Student: The target is small ribosomal subunit protein bS20 from Calorimonas adulescens: MANIKSAKKRIEITRIRTERNKKRKSAIKHWEKEFINAINAGELGKAEENLRQAIRYINKARSKGTLHDNTANRKISRLTIRLNKAKQELSAKEA

The starting antibody Fv, numbered sequentially along each chain, is: VH: EVQLQQSGPELVKPGASVKVSCKASGYTFTNYEIYWVKQNHGESLEWIAYIDSYDDDTFYNQKFQGKATVTLDKSSSTAFMHLNSLTSEDSAVYYCARIGSSSFFWGQGTLVTVSA VL: QAVVTQESALTTSPGETVTLTCRSSTGAFRKNEYVNWVQEKPDHLFSGLIGVTSKRFPGVPARFSGSLTGDKAVLTITGAQTEDEAIYFCALELIDSLVFGGGTKLTVL

A model of the two together, with the target as the first chain:
Amino acid sequence: MANIKSAKKRIEITRIRTERNKKRKSAIKHWEKEFINAINAGELGKAEENLRQAIRYINKARSKGTLHDNTANRKISRLTIRLNKAKQELSAKEA
Amino acid sequence: EVQLQQSGPELVKPGASVKVSCKASGYTFTNYEIYWVKQNHGESLEWIAYIDSYDDDTFYNQKFQGKATVTLDKSSSTAFMHLNSLTSEDSAVYYCARIGSSSFFWGQGTLVTVSA
Amino acid sequence: QAVVTQESALTTSPGETVTLTCRSSTGAFRKNEYVNWVQEKPDHLFSGLIGVTSKRFPGVPARFSGSLTGDKAVLTITGAQTEDEAIYFCALELIDSLVFGGGTKLTVL
């Protein structure tokens, strides 16, 4: 009797946590995609705003245990490098 | 042009509740979180809470947990802050604000006066 | 809980360079902990100046600049003007919070 109620509660808690993790990962993918789209369109201002949001959701996922520190650091570094390269390419093109 | 338009001043009695609105325009509402800030009589600023309009996540300053509740209505691009059980210490100007990489927009402020 | 500390008051003269500092109780700022600078003029007029620690917002005079020096975020006003007399807040943008400093009252005489 008590074991069955405890198991049902544990299953419901796990389901809620799984759904929140999916939502966090989906948000990261969304903002990473919007960032890349802005880069490819040459819209550096929009890319900067999208990068800010991507970094926010990556760090939220890190703090909640959805992402490992190393994975989060790598994602942020790669996005930042990508932006810097796009800025350099635009500057060279205008020269 | 980005605008954050807040509801008008409130004069209320101790123990009452107030709901401050913040209507956003000039940008895609779901792309930025909304911050709520308190200023007492021109003193320092205190962050109350923020609400993420993309995933509806909320974060509260521990000092304001149980005092403030933030919500939003995406269809009207409006954020709300509800303050309950008001005392004279809640008398202040309250702001909504939006932060970006190239901006920090502020609402005009909402004066809340709690007077017996 | 992070505490952000600023000078309470500073006095300068027109044409002088003045620096305002912002320090977090948690030590040096992490790479993705952004500092924002906000100006408050009379009648609760708030204007953003600097975001992402060092990026001057569009329309903000070039005399305003933001930087990090050691464990401090710094707002520099190069060639202060009388209209720069105001209260300046730094705001530390964290994942789950926003932390304001106490504000620096700048007087320009």
């Amino acid at each position: 009797m008590a074991n069955i109620k405890s198991a049902k509660k544990r299953i419901e808690i796990t389901r809620i946590r799984t759904e929140r993790n999916k939502k966090r990962k989906s948000a990261i993918k969304h903002w990473e995609k919007e960032f890349i789209n802005a880069i490819n369109a040459g819209e550096l201002g929009k890319a900067e705003e999208n990068l800010r949001q991507a970094i926010r959701y990556i760090n939220k996922a890190r703090s909640k245990g959805t992402l490992h520190d190393n994975t989060a650091n790598r994602k942020i570094s790669r996005l930042t490098i990508r932006l810097n390269k796009a800025k350099q390419e635009l500057s060279a093109k205008e020269a | 042009e980005v605008q954050l338009q807040q509801s008008g001043p409130e004069l209320v009695k101790p123990g009452a509740s107030v709901k401050v609105s913040c209507k956003a325009s000039g940008y895609t509402f779901t792309n930025y979180e909304i911050y709520w800030v308190k200023q007492n009589h021109g003193e320092s600023l205190e962050w109350i809470a923020y609400i993420d309009s993309y995933d509806d996540d909320t974060f509260y300053n521990q000092k304001f947990q149980g005092k403030a509740t933030v919500t939003l209505d995406k269809s009207s691009s409006t954020a709300f802050m509800h303050l309950n059980s008001l005392t004279s210490e809640d008398s202040a100007v309250y702001y909504c604000a939006r932060i970006g990489s190239s901006s920090f927009f502020w609402g005009q402020g909402t004066l809340v006066t709690v007077s017996a | 809980q992070a505490v952000v500390t600023q000078e309470s008051a500073l006095t300068t003269s027109p044409g002088e360079t003045v620096t305002l500092t912002c320090r977090s109780s948690t030590g040096a700022f992490r790479k993705n902990e952004y500092v924002n600078w906000v100006q408050e003029k009379p009648d609760h007029l708030f204007s953003g100046l600097i975001g992402v620690t060092s990026k001057r917002f569009p329309g903000v005079p070039a005399r305003f600049s933001g930087s990090l020096t050691g464990d401090k975020a710094v707002l520099t006003i190069t060639g202060a003007q009388t209209e720069d007399e105001a209260i300046y807040f730094c705001a530390l943008e964290l994942i789950d919070s926003l932390v304001f400093g106490g504000g620096t009252k700048l007087t320009v005489l």

Tutor: All structures here, and the effect of every swap, are computed rather than measured.

Student: What does light I95D do?

Tutor: It is predicted to be strongly deleterious. In the starting design, our baseline, light Ile95 rests against target Asn59 and Lys60. With aspartate, the antibody cannot be placed reliably. An acid beside a lysine looks attractive, but lysine also has a long hydrocarbon stem, which isoleucine probably suits better.

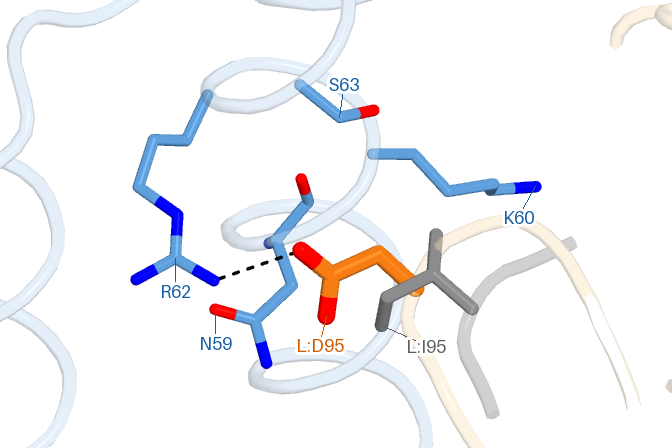
Light I95D, with the old side chain gray, the new one orange, and target Asn59, Lys60, Arg62 and Ser63 blue. Dashes in these pictures mark polar contacts in a single prediction; the discussion ignores those that don't recur across predictions.

Student: And heavy I99A?

Tutor: That mutant comes out far behind in the prediction. Heavy Ile99 lies against target Arg52 and hydrogen-bonds to it through the backbone. Alanine retains that backbone yet gives no dependable complex, suggesting that the side chain's bulk supports the contact or the loop.

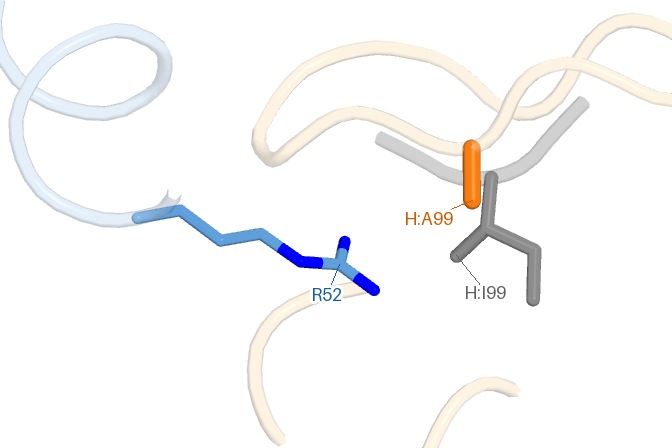
Heavy I99A beside target Arg52.

Student: How does heavy S101N fare?

Tutor: The calculation strongly disfavors it. Heavy Ser101 hydrogen-bonds to target Glu49 through both side chain and backbone, whereas the mutant's placement is uncertain. Asparagine can also donate hydrogen bonds, but may be too long for this arrangement.

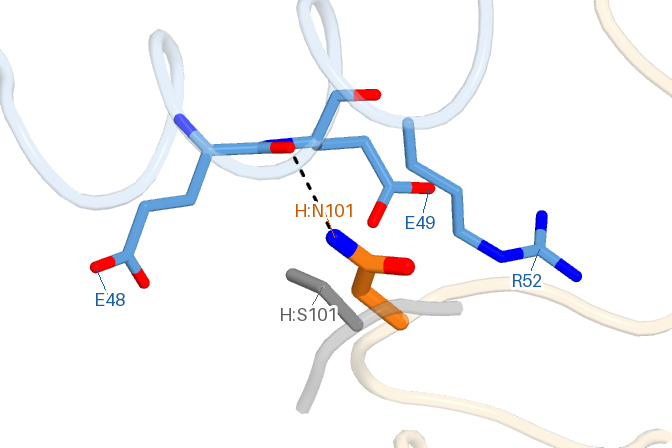
Heavy S101N with target Glu48, Glu49 and Arg52.

Student: What about light E93D?

Tutor: It is predicted to bind much more weakly. Light Glu93 forms a salt bridge with target Arg52, and with aspartate no convincing binding mode emerges. The charge is unchanged, so losing one methylene of reach is the likely problem.

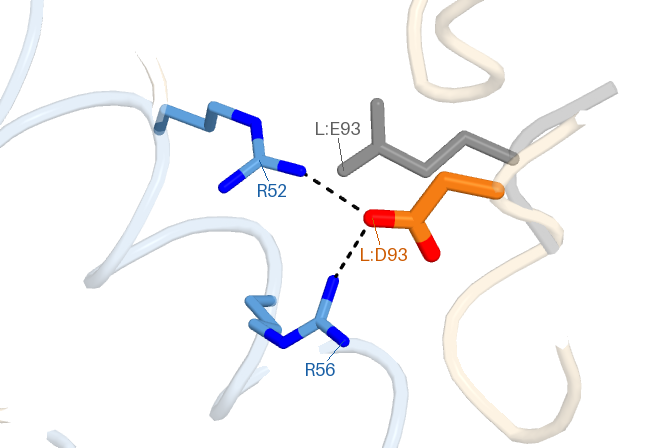
Light E93D with target Arg52 and Arg56.

Student: What happens with light Y34K?

Tutor: The modelled interface deteriorates sharply. Light Tyr34 only grazes target Arg52 and Ile55, yet lysine leaves the whole complex in doubt. It removes an aromatic surface and brings positive charge near an arginine, and either could hurt.

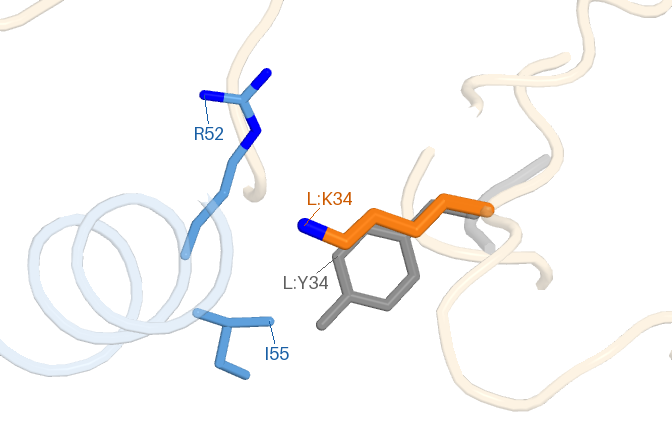
Light Y34K overlaid on the baseline pose, near target Arg52 and Ile55.

Student: And heavy Y54R?

Tutor: It is heavily disfavored by the calculation. Heavy Tyr54, in CDR-H2, nestles against target Ala27, His30 and Tyr57, while the mutant has no trustworthy fit. A flexible, charged arginine is presumably a poor substitute for a ring on this partly aromatic patch.

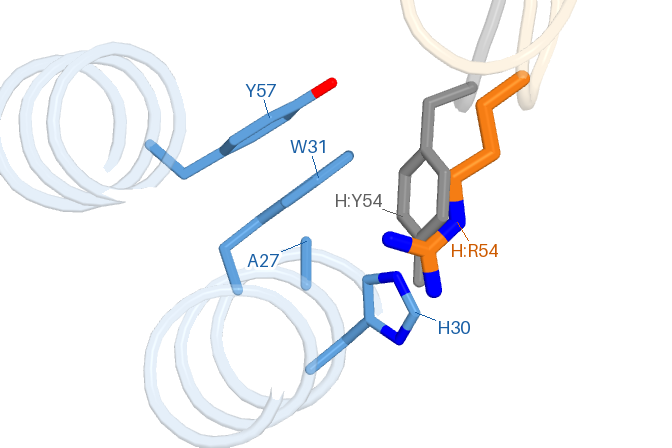
Heavy Y54R overlaid on the baseline pose, with target Ala27, His30, Trp31 and Tyr57.

Student: What does heavy G100Y give?

Tutor: A large predicted loss. Heavy Gly100, in CDR-H3, just brushes target Glu49 and Arg52, and with tyrosine the antibody's position becomes unclear. There may be no room for a ring, or the loop may need glycine's backbone freedom.

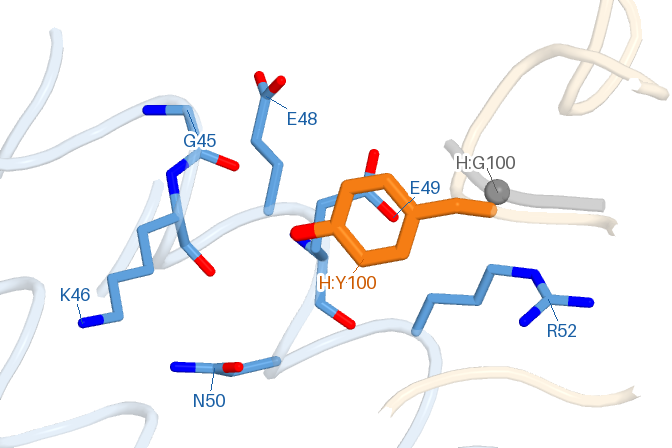
Heavy G100Y overlaid on the baseline pose, near target Glu48, Glu49 and Arg52.

Student: How about light I95E?

Tutor: It falls far behind in the prediction. As with aspartate, isoleucine's contact with target Asn59 and Lys60 gives way to an unresolved complex. Acids of both lengths fail, which points to a preference for nonpolar surface here.

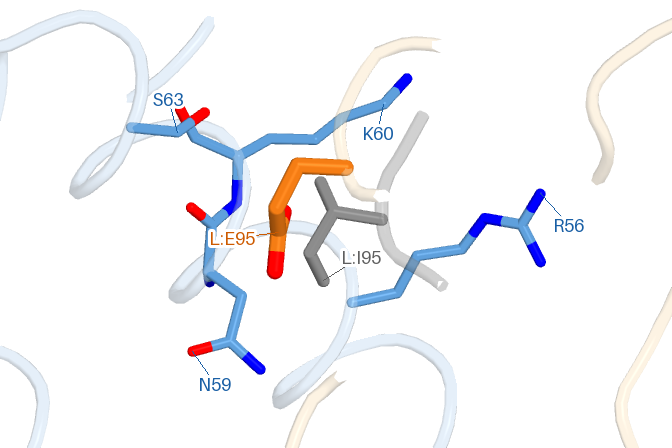
Light I95E with target Arg56, Asn59, Lys60 and Ser63.

Student: And heavy D55S?

Tutor: This swap is predicted to be beneficial and joins the baseline. Heavy Asp55 forms a salt bridge with target Lys60, whereas serine sits against target Lys23 as the antibody shifts. Heavy Glu33 trades target Arg52 for Lys60, and heavy Tyr35 and Tyr50 gain hydrogen bonds to target Arg56, though heavy Tyr32 leaves target Glu49. The benefit may come from this rearrangement more than from serine's own contact.

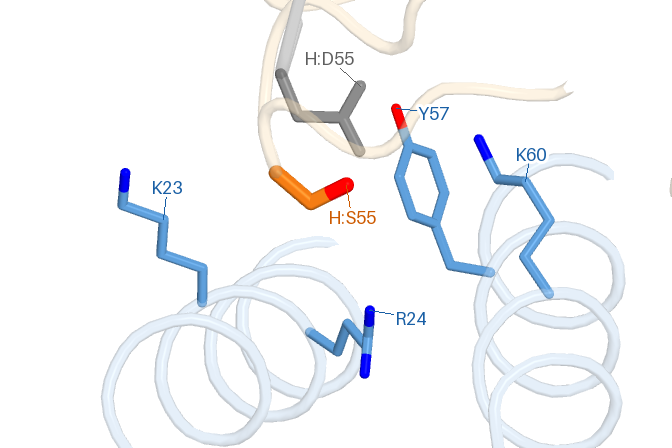
Heavy D55S with target Lys23, Arg24, Tyr57 and Lys60.

Student: What does heavy Y35L do to that baseline?

Tutor: The modelled interface deteriorates badly. Leucine lacks the hydroxyl that links heavy Tyr35 to target Arg56 and makes no lasting target contact. Heavy Tyr50 also loses its hydrogen bond to that arginine, and heavy Glu33 no longer lies against it. The tyrosine seems to help organize several contacts around one target side chain.

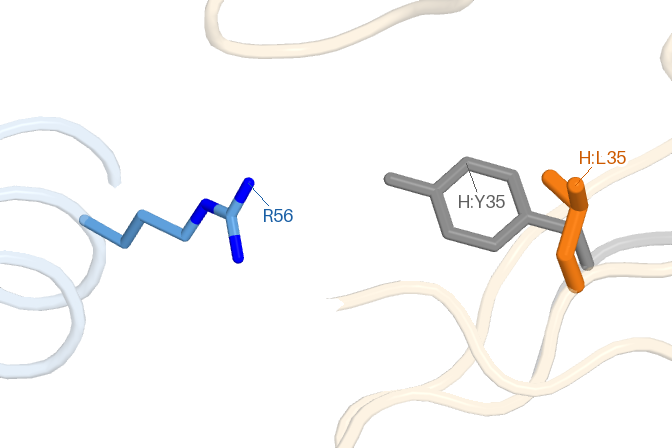
Heavy Y35L beside target Arg56.

Student: What about heavy D52N?

Tutor: Predicted binding is much weaker. Asparagine keeps heavy Asp52's hydrogen bond and close contact with target Tyr57, but loses the salt bridge to target Lys60. Heavy Tyr50 switches from leaning on that lysine to hydrogen-bonding with it. Since the swap nearly preserves shape, the missing charge is the likely cause.

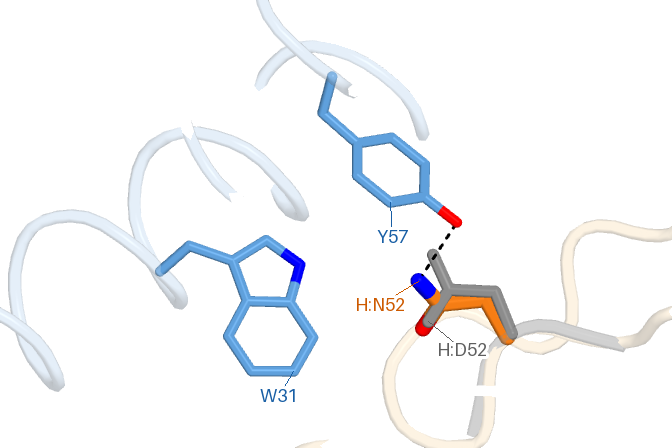
Heavy D52N, the old binder overlaid on the new pose, with target Trp31 and Tyr57.

Student: How does heavy D57E fare?

Tutor: It comes out ahead in the prediction and is carried forward. Heavy Asp57 pairs with target Arg24 and touches Lys64, while glutamate only skims target Lys60. The antibody moves again: heavy Glu33 leaves target Lys60 for Arg52 and Gln53, heavy Tyr32 returns to target Glu49, and heavy Asp56 loses a salt bridge to target Lys23. Glutamate's own contact explains little, so the repositioning may be what helps.

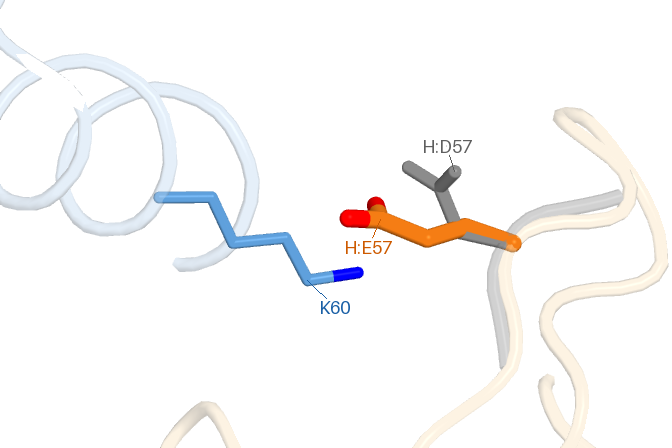
Heavy D57E, the old binder overlaid on the new pose, with target Lys60.

Student: And heavy Y54T?

Tutor: It is predicted to be highly deleterious. In this baseline, heavy Tyr54 covers target Ala27, His30 and Trp31, and threonine yields no credible arrangement. With both a long and a short replacement failing, the broad ring appears to matter.

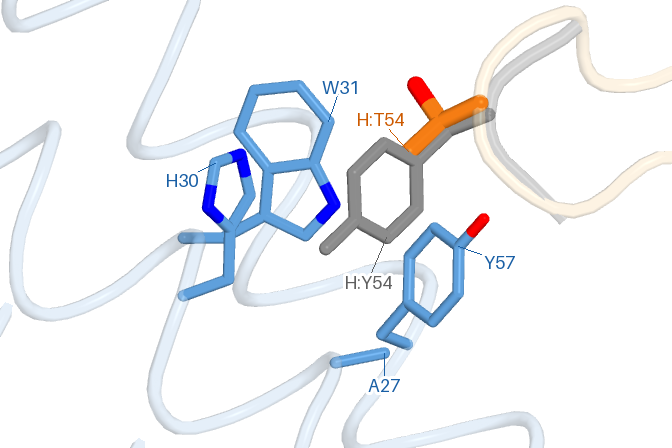
Heavy Y54T overlaid on the baseline pose, with target Ala27, His30, Trp31 and Tyr57.

Student: What happens with heavy Y32F?

Tutor: The calculation disfavors it, though less severely. Both rings lie against target Glu49, and nothing else visibly changes. The hydroxyl seems useful, but the contacts do not show why.

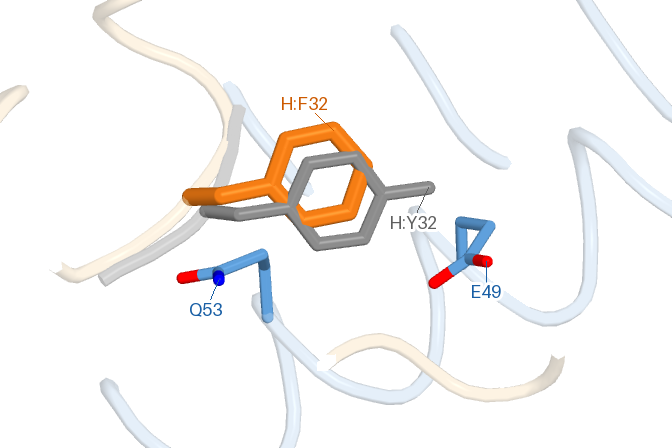
Heavy Y32F with target Glu49 and Gln53.

Student: How about light Y34W?

Tutor: This mutant is predicted to bind more tightly and becomes the baseline. Light Tyr34 hardly reaches target Ile55, whereas tryptophan spreads across target Arg52, Ile55 and Arg56, with other contacts unchanged. Its larger ring plausibly covers the isoleucine and arginine stems without the positive charge that lysine brings.

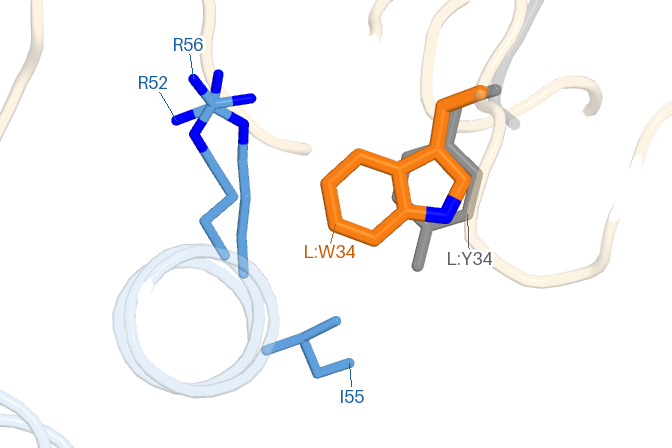
Light Y34W with target Arg52, Ile55 and Arg56.

Student: What does heavy D52I give?

Tutor: It lands far behind in the prediction. Isoleucine still touches target Tyr57, but loses aspartate's hydrogen bond to it and the salt bridge to target Lys60. Heavy Glu33 and Tyr50 pick up hydrogen bonds to those two residues while giving up links to target Arg52 and Arg56. As with asparagine, neighbors apparently cannot replace the charge.

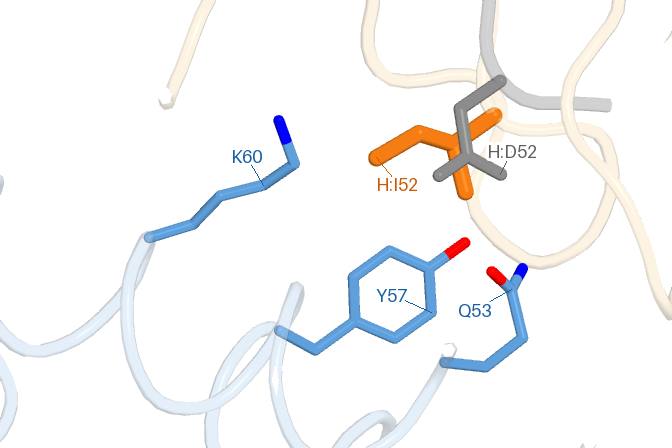
Heavy D52I with target Gln53, Tyr57 and Lys60.

Student: And light E93L?

Tutor: The modelled interface deteriorates greatly. Light Glu93 now forms salt bridges with target Arg52 and Arg56, whereas leucine makes only glancing contact with the latter. The antibody shifts, separating heavy Glu33 from target Arg52 and heavy Tyr54 from target Trp31. The arginines probably need a countercharge here.

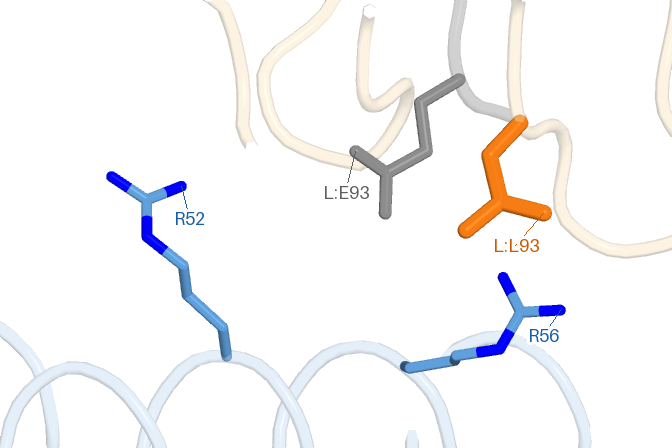
Light E93L with target Arg52 and Arg56.

Student: What does light E93D do on this baseline?

Tutor: It is again strongly disfavored by the calculation. Aspartate keeps the salt bridge to target Arg56 but loses Arg52. Heavy Glu33 also trades target Arg52 for Lys60, and heavy Tyr50 loses its hydrogen bond to target Arg56. Charge alone seems insufficient without glutamate's reach.

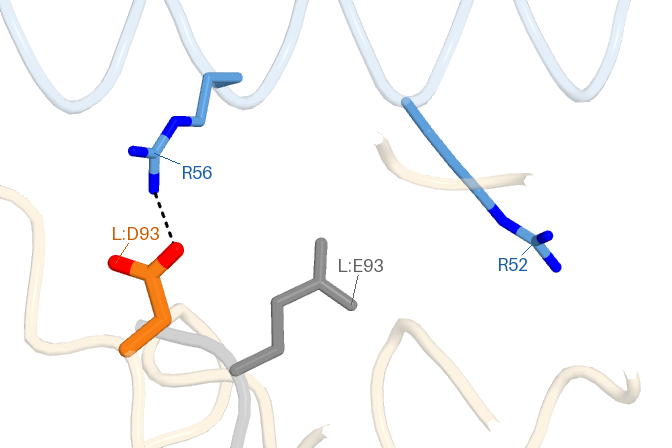
Light E93D beside target Arg52 and Arg56.

Student: Which design is best overall?

Tutor: The one with heavy D55S + heavy D57E + light Y34W. It comes out far ahead of the start in the prediction, with a confidently modelled interface. Its sequence is: VH: EVQLQQSGPELVKPGASVKVSCKASGYTFTNYEIYWVKQNHGESLEWIAYIDSYSDETFYNQKFQGKATVTLDKSSSTAFMHLNSLTSEDSAVYYCARIGSSSFFWGQGTLVTVSA VL: QAVVTQESALTTSPGETVTLTCRSSTGAFRKNEWVNWVQEKPDHLFSGLIGVTSKRFPGVPARFSGSLTGDKAVLTITGAQTEDEAIYFCALELIDSLVFGGGTKLTVL

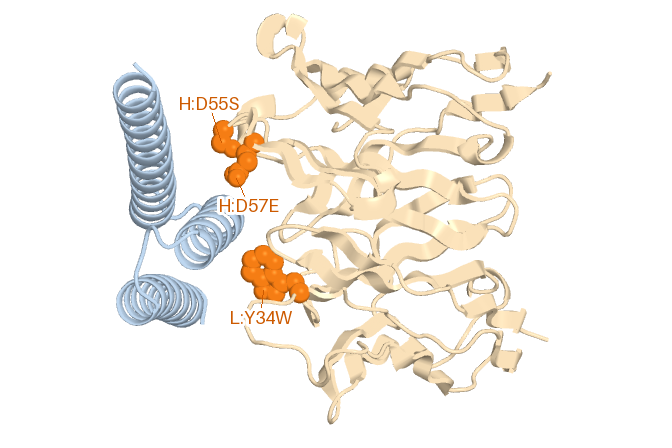
The final complex, with the target pale blue, the binder pale orange and the changed side chains as orange spheres.

Student: So what does this target want from a binder?

Tutor: The predictions favor well-placed acids facing the basic target helix that carries Arg52, Arg56 and Lys60. Glutamate at light 93 spans both arginines, as does heavy Glu33, which no swap tests. Heavy Asp52 pairs with the lysine, and the hydroxyls of heavy Tyr35 and Tyr50 hold target Arg56.

Around those charges, they favor broad rings and nonpolar bulk: heavy Tyr54 on target Ala27, His30, Trp31 and Tyr57, light Trp34 over target Ile55, and light Ile95 against target Asn59 and Lys60. In CDR-H3 they prefer heavy Ile99 followed by small Gly100 and Ser101, near target Glu48, Glu49 and Arg52. Heavy Ser55 and Glu57 end up bonding to target Tyr57 and Lys60 respectively, although their benefit may lie in how the antibody settles.

The calculation argues against neutralizing heavy Asp52, shortening or neutralizing light Glu93, and putting charge at light 34 or 95 as lysine and the acids respectively do. It also disfavors removing the rings at heavy 35 and 54 or the hydroxyl at heavy 32, trimming heavy Ile99, and enlarging heavy Gly100 or Ser101. Even on this basic surface, an acid appears to help only where its position and length fit.